# Variants of a minibinder against a bacterial iron-molybdenum cofactor biosynthesis domain

The starting design was a helical minibinder of 94 residues, set against a bacterial dinitrogenase iron-molybdenum cofactor biosynthesis domain-containing protein. All structures and effects on binding described here were computed from predicted models, and none was measured.

Target sequence: MKICVSAMGGSMEARVSERFGRAPYFVIVDSDDMGFVPVLNGAVSMQGGAGPEAVRQAAEHGAKVVLTGELGGNAKTAVEAAGITGVTGVSGAKTVREAVEEFLAKK

Starting binder sequence: SLDDVTFEAEQGLAMINFMKANVKKDPKLVAILSKFEERTKAEGKFSAYREMKDALKAKSPQAAKMLKDMVYNMRRARRSGNLKKFVERLERSQ

A model of the two together, with the target as the first chain:
Amino acid sequence: MKICVSAMGGSMEARVSERFGRAPYFVIVDSDDMGFVPVLNGAVSMQGGAGPEAVRQAAEHGAKVVLTGELGGNAKTAVEAAGITGVTGVSGAKTVREAVEEFLAKK
Amino acid sequence: SLDDVTFEAEQGLAMINFMKANVKKDPKLVAILSKFEERTKAEGKFSAYREMKDALKAKSPQAAKMLKDMVYNMRRARRSGNLKKFVERLERSQ
Repeated sequence: MKICVSAMGGSMEARVSERFGRAPYFVIVDSDDMGFVPVLNGAVSMQGGAGPEAVRQAAEHGAKVVLTGELGGNAKTAVEAAGITGVTGVSGAKTVREAVEEFLAKK
Repeated sequence: SLDDVTFEAEQGLAMINFMKANVKKDPKLVAILSKFEERTKAEGKFSAYREMKDALKAKSPQAAKMLKDMVYNMRRARRSGNLKKFVERLERSQ
């Protein structure tokens, strides 16, 4: 499955971004092989609607799970509407790899 | 340093086209990426990392950092024997 992680850079070694909608990047990780693609979050510069637009981008890349520090109310509504599982409370001290590995270990 | 990095044309084009799709709503960034797409085709290789990064940075430091991370990821994938798989994933994700 594909897991979208809000990130401060475009690699598995990047720190998690604690904000979802205005995270500068996403890293889309395939849990089957730990392969990934980085994504530049175009919503970071929007005047409004960043949360729902970030969710739309995650869905466009096939994400079924979002890992992040926090989801705003509009982003939370949008992940639910898209059928995406939103996982919050991920520390920005963790790397993308650590966040994904910890998520998978708890399943 | 990444300044002297090179990739085969196919590899560089996969990266550039993935980035174009990612920034498709920003015509200025698309224009910059298209310029380097044409240059890569004409030269038969990707070798303009520094020039491309500087051009992107003038419009979007965020896009310039993404390029740096993409080139870093591809070089790391090449050293681990995974560049073909990495490039194929970029192509499927467009």

The binder sat over the target strand running from G35 to L40. From binder helix 1, F18 and N22 lay against target V37 to L40. Helix 4 supplied Q62, K65, M66, D69, M70, N73 and R76, which together reached the strand, target Y25 and neighbouring loops. From helix 5, F86, R89 and L90 covered target G35 to V37, with R89 also pairing with two aspartates. The binder's loop lysines K24 and K25 formed salt bridges with target E60 and E53.

## 1. R to P at position 76

Changing R to P at position 76 was predicted to weaken binding. The arginine in helix 4 had formed a salt bridge with target E13, whereas proline made no lasting contact. Binder N73 also lost its hydrogen bond to the backbone of target G10, perhaps because proline disturbed the helix. The starting design remained the parent.

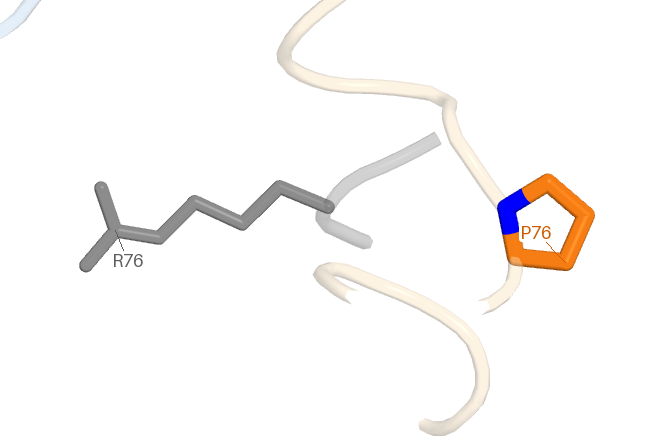
R to P at position 76, with the old binder laid onto the new pose, the old side chain gray and the new one orange; target residues, blue in close-ups, are too distant to be drawn here. Here and below, any dashes link polar atoms that lie close in one sampled model; a bond that most other predictions lack is treated as absent in the text.

## 2. K to E at position 24 and D to S at position 69

With K to E at position 24 and D to S at position 69, the modelled interface deteriorated sharply. The charge reversal in the loop removed the salt bridge with target E60. In helix 4, serine still touched target G10 but lacked the aspartate's hydrogen bond to its backbone. Binder N22 and Q62 lost contacts too, and the cost could not be divided between the two mutations.

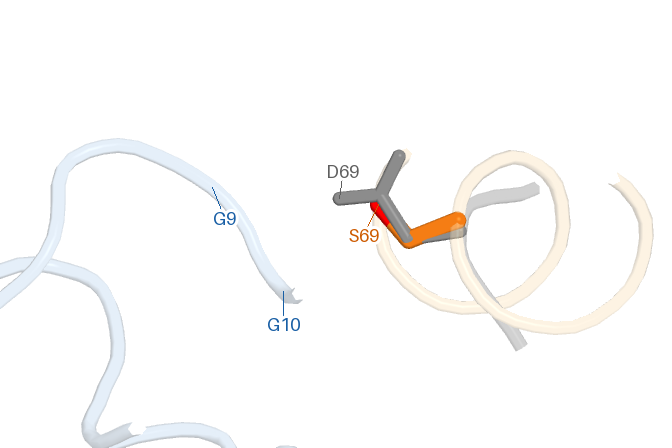
D to S at position 69, beside target G9 and G10.

## 3. R to H at position 89

The variant with R to H at position 89 was predicted to bind far worse. From helix 5, arginine had bridged target D30 and D33 while lying along G35, F36 and V37. With histidine, the binder could not be placed reliably. A shorter, mostly neutral side chain probably could not satisfy the two acids.

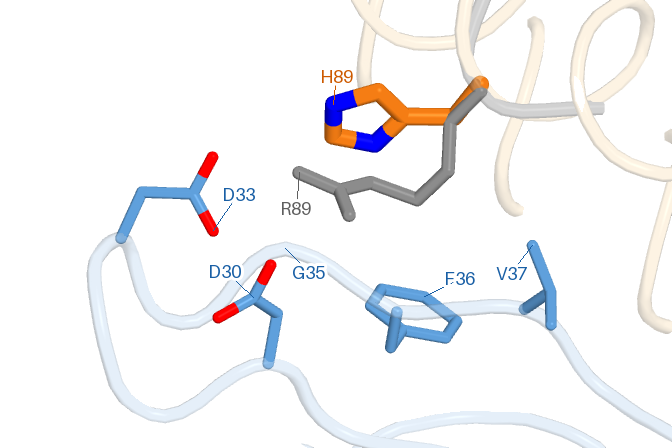
R to H at position 89, laid onto the parent's pose, with target D30, D33 and G35 to V37.

## 4. M to L at position 66

Mutating M to L at position 66 was expected to help binding. Methionine in helix 4 had rested on target V39 and L40, and leucine settled against P38 and L40. Its less flexible, helix-friendly side chain may have suited this nonpolar patch, though the contacts alone did not explain the gain. This variant became the parent.

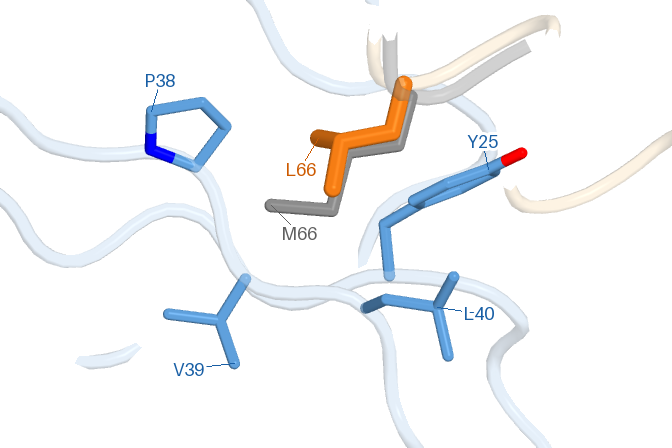
M to L at position 66, with target Y25, P38, V39 and L40.

## 5. M to E at position 70 and R to Y at position 89

Predicted binding fell steeply when M to E at position 70 was combined with R to Y at position 89. No dependable pose emerged. In the parent, M70 had grazed target P38 and R89 had held target D30 and D33. Both an acid beside a nonpolar surface and the missing positive charge were plausible causes.

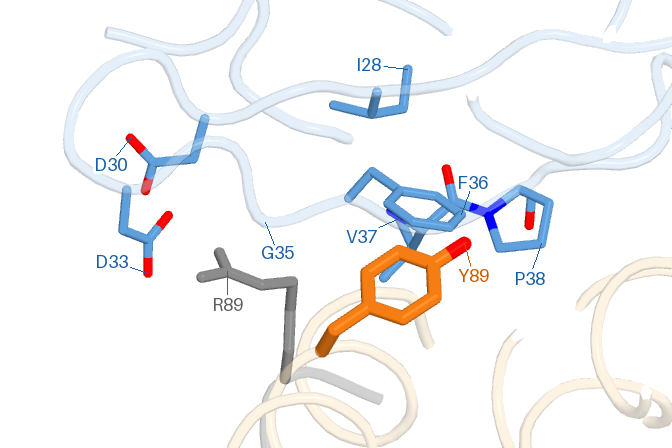
R to Y at position 89, laid onto the parent's pose, near target D30, D33, F36 and V37.

## 6. D to T at position 69

The mutation D to T at position 69 was expected to hurt binding badly. Threonine touched target G10 and P38 but gave up the hydrogen bond to the G10 backbone. Along the same helix, binder Q62 lost its hydrogen bonds to target P24 and Y25, suggesting that the aspartate helped position helix 4.

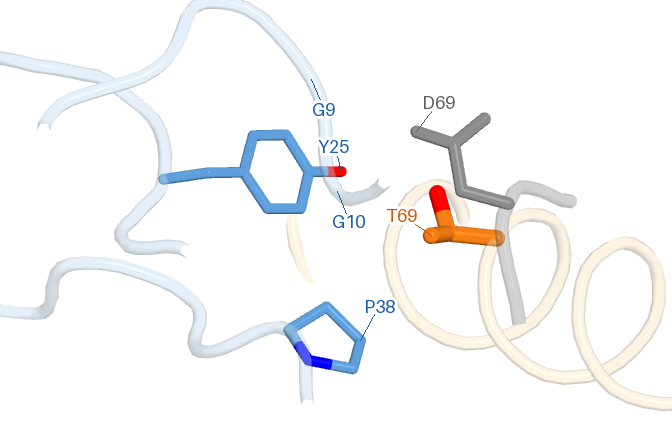
D to T at position 69, with target G9, G10, Y25 and P38.

## 7. Q to F at position 62

Changing Q to F at position 62 left predicted binding about the same. The glutamine side chain in helix 4 had hydrogen-bonded to the backbone of target P24 and N41. Phenylalanine lay against P24, Y25 and L40 and kept the bond from its own backbone to Y25, while binder L66 lost touch with target L40. Nonpolar contact apparently offset the lost bonds, and the parent kept glutamine.

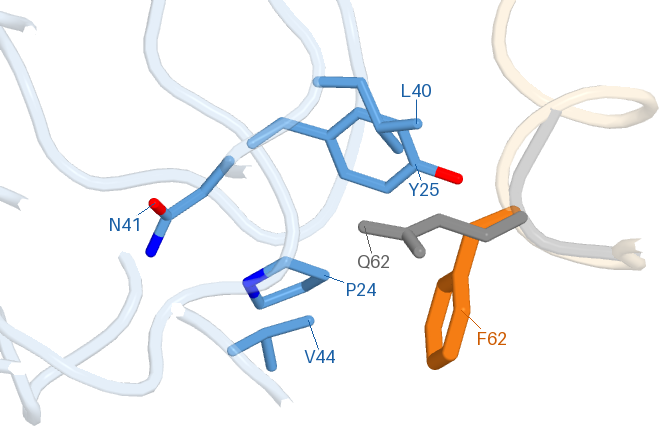
Q to F at position 62, among target P24, Y25, L40, N41 and V44.

## 8. F to H at position 86

The modelled interface improved with F to H at position 86. Phenylalanine in helix 5 had leaned on target F36, which histidine only brushed. The contacts did not account for the improvement, although a more polar ring may have suited the rim of the interface. H86 joined L66 in the new parent.

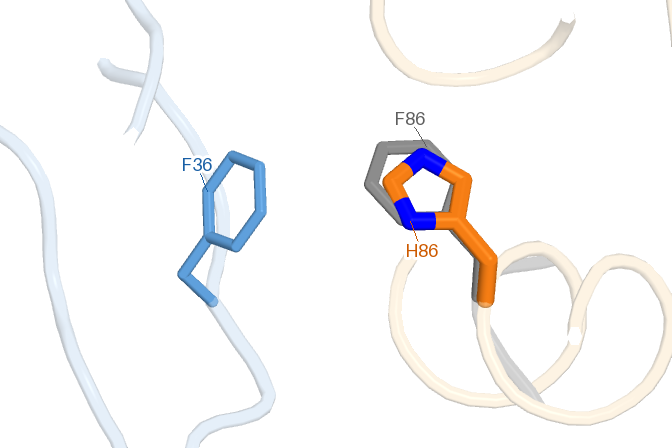
F to H at position 86, next to target F36.

## 9. D to T at position 69 in the H86 parent

Repeated in the updated parent, D to T at position 69 was predicted to make binding much worse. Threonine again met target G10 and P38 without the backbone hydrogen bond, and binder Q62 lost its bonds to target P24 and N41. A salt bridge gained between binder K25 and target E53 did not compensate.

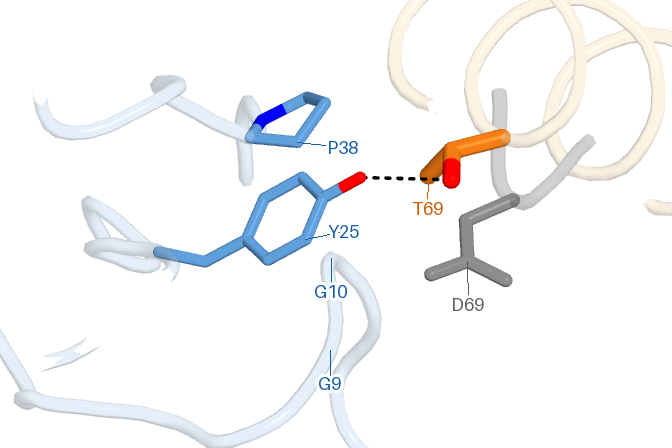
D to T at position 69 in the H86 parent, with target G9, G10, Y25 and P38.

## 10. L to W at position 66 and Y to R at position 72

A variant carrying L to W at position 66 and Y to R at position 72, both in helix 4, was predicted to bind better. In this parent, leucine had touched target Y25 and P38. Tryptophan spread across Y25, P38, V39 and L40 and hydrogen-bonded to the P38 backbone, although binder N22 lost its packing against L40.

Neither residue at position 72 made a stable target contact. The broad indole ring with its NH donor was therefore the likelier cause, but no variant separated the two mutations. Both were carried forward.

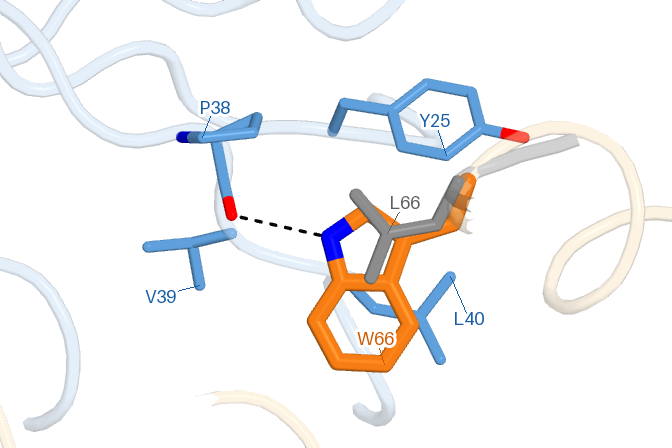
L to W at position 66, against target Y25, P38, V39 and L40.

## 11. F to V at position 18 and N to F at position 22

Together, F to V at position 18 and N to F at position 22 caused a large drop in predicted binding. In helix 1, F18 had covered target V37, P38 and H61, while valine scarcely reached V37. F22 touched target V39 and H61 but could not reproduce asparagine's hydrogen bond to the L40 backbone. Either loss may have loosened the hold on the strand.

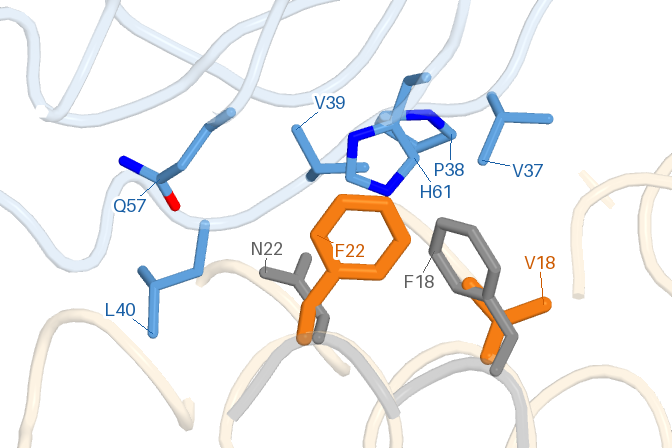
F to V at position 18 and N to F at position 22, with target V37 to L40, Q57 and H61.

## 12. K to Y at position 24 and D to N at position 69

Pairing K to Y at position 24 with D to N at position 69 made the modelled interface much poorer. Tyrosine traded the salt bridge with target E60 for contact with G42, A43, M46 and E53. Asparagine, though close to aspartate in shape, lost the hydrogen bond to target G10, and binder N22 shifted its bond from the target L40 backbone to H61. Neither mutation was tested alone.

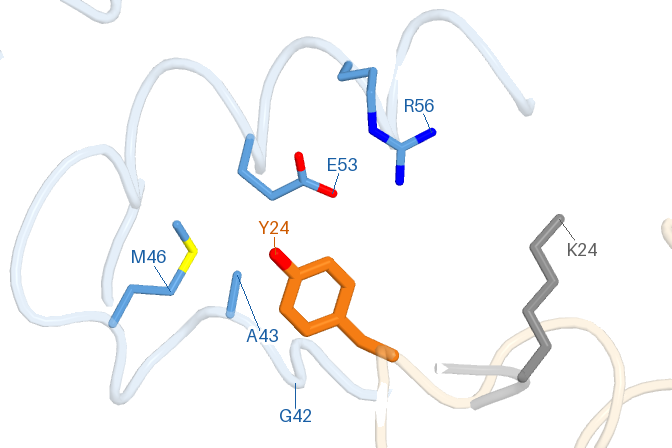
K to Y at position 24, with the old binder laid onto the new pose, near target G42, A43, M46, E53 and R56.

## 13. S to E at position 93

The mutation S to E at position 93 made little difference to expected binding. Glutamate kept the serine's contact with target V37 and added a salt bridge with target K2. At the end of helix 5, such a pair may have been too exposed or mobile to matter. Serine was retained.

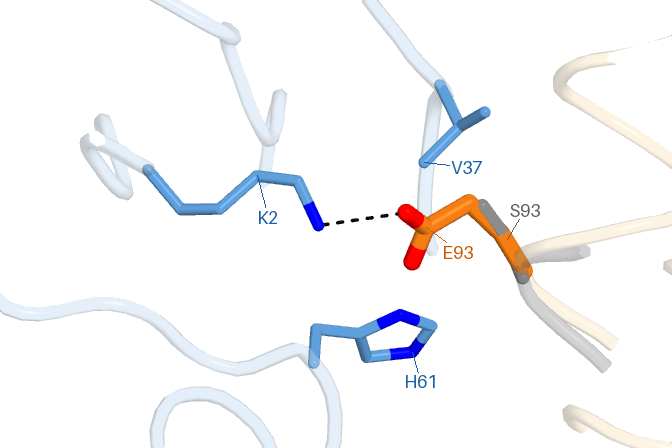
S to E at position 93, with target K2, V37 and H61.

## 14. L to P at position 90

With L to P at position 90, the binder was predicted to bind far worse. Leucine had made only light contact with target V37, yet the variant had no trustworthy placement. Proline probably distorted helix 5 immediately beside binder R89.

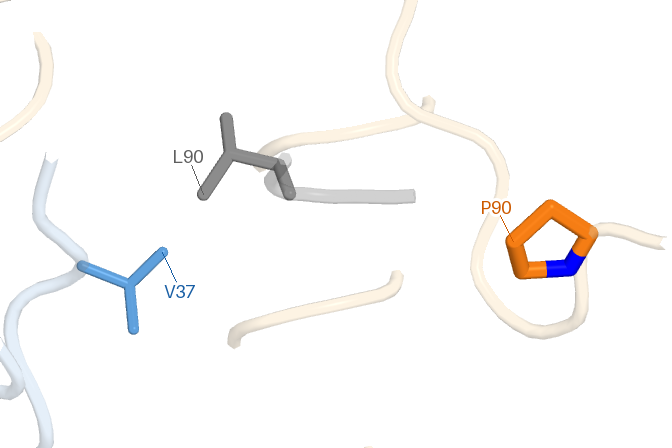
L to P at position 90, laid onto the parent's pose, beside target V37.

## 15. M to K at position 70

The modelled interface deteriorated greatly after M to K at position 70. Methionine in helix 4 had rested against target P38, and lysine instead hydrogen-bonded to that residue's backbone. Binder F18, Q62 and S93 each lost a contact. The new bond likely did not repay the cost of placing a charge in nonpolar surroundings.

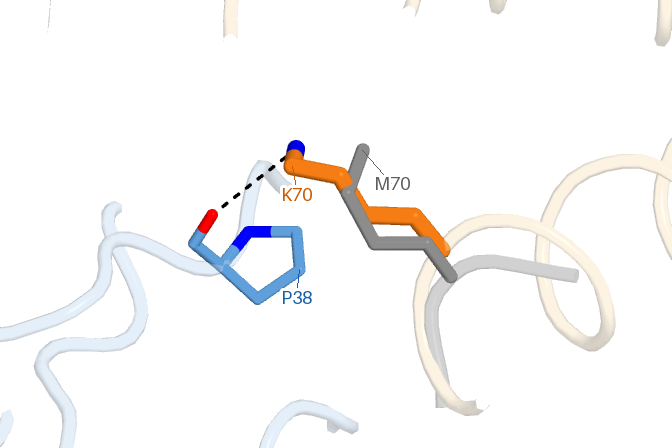
M to K at position 70, beside target P38.

## 16. R to L at position 89

Changing R to L at position 89 was expected to hurt binding severely. Leucine had no charge to replace arginine's salt bridges with target D30 and D33, and the binder's position became uncertain. As with histidine, this suggested that the site needed a long, positive side chain.

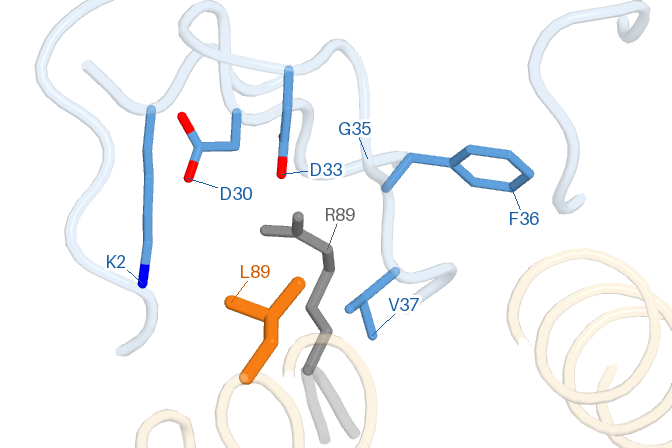
R to L at position 89, with target K2, D30, D33 and G35 to V37.

## The final design and what the target favors

The best design was variant 10, which differed from the start by M to W at position 66, Y to R at position 72 and F to H at position 86. It was predicted to bind far better than the starting design, with a confidently modelled interface.

Final binder sequence: SLDDVTFEAEQGLAMINFMKANVKKDPKLVAILSKFEERTKAEGKFSAYREMKDALKAKSPQAAKWLKDMVRNMRRARRSGNLKKHVERLERSQ

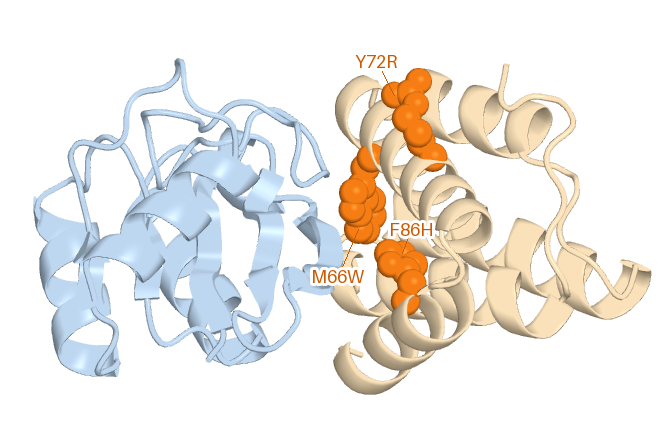
The final complex, with the target pale blue, the binder pale orange and the side chains that differ from the start as orange spheres.

The predictions favored nonpolar cover over target Y25 and V37 to L40. At binder position 66, leucine outranked methionine, and tryptophan, introduced alongside R72, ranked higher still. Methionine was preferred to a charged residue at position 70. F18 and the backbone-bonding N22 appeared worth keeping, though they were only changed together.

Two charged binder residues flanked this patch: R89, reaching target D30 and D33, and D69, bonding to the target G10 backbone. Every variant that replaced either was predicted to bind far worse. Lysine at position 24, opposite target E60, may also have contributed, but it was never changed alone.

Other binder positions were more forgiving: 62 accepted glutamine or phenylalanine, 93 accepted serine or glutamate, and 86 favored histidine over phenylalanine. The predictions argued against proline in helices 4 and 5, against charge beside target P38, and against trading the polar contacts of D69 or R89 for nonpolar packing.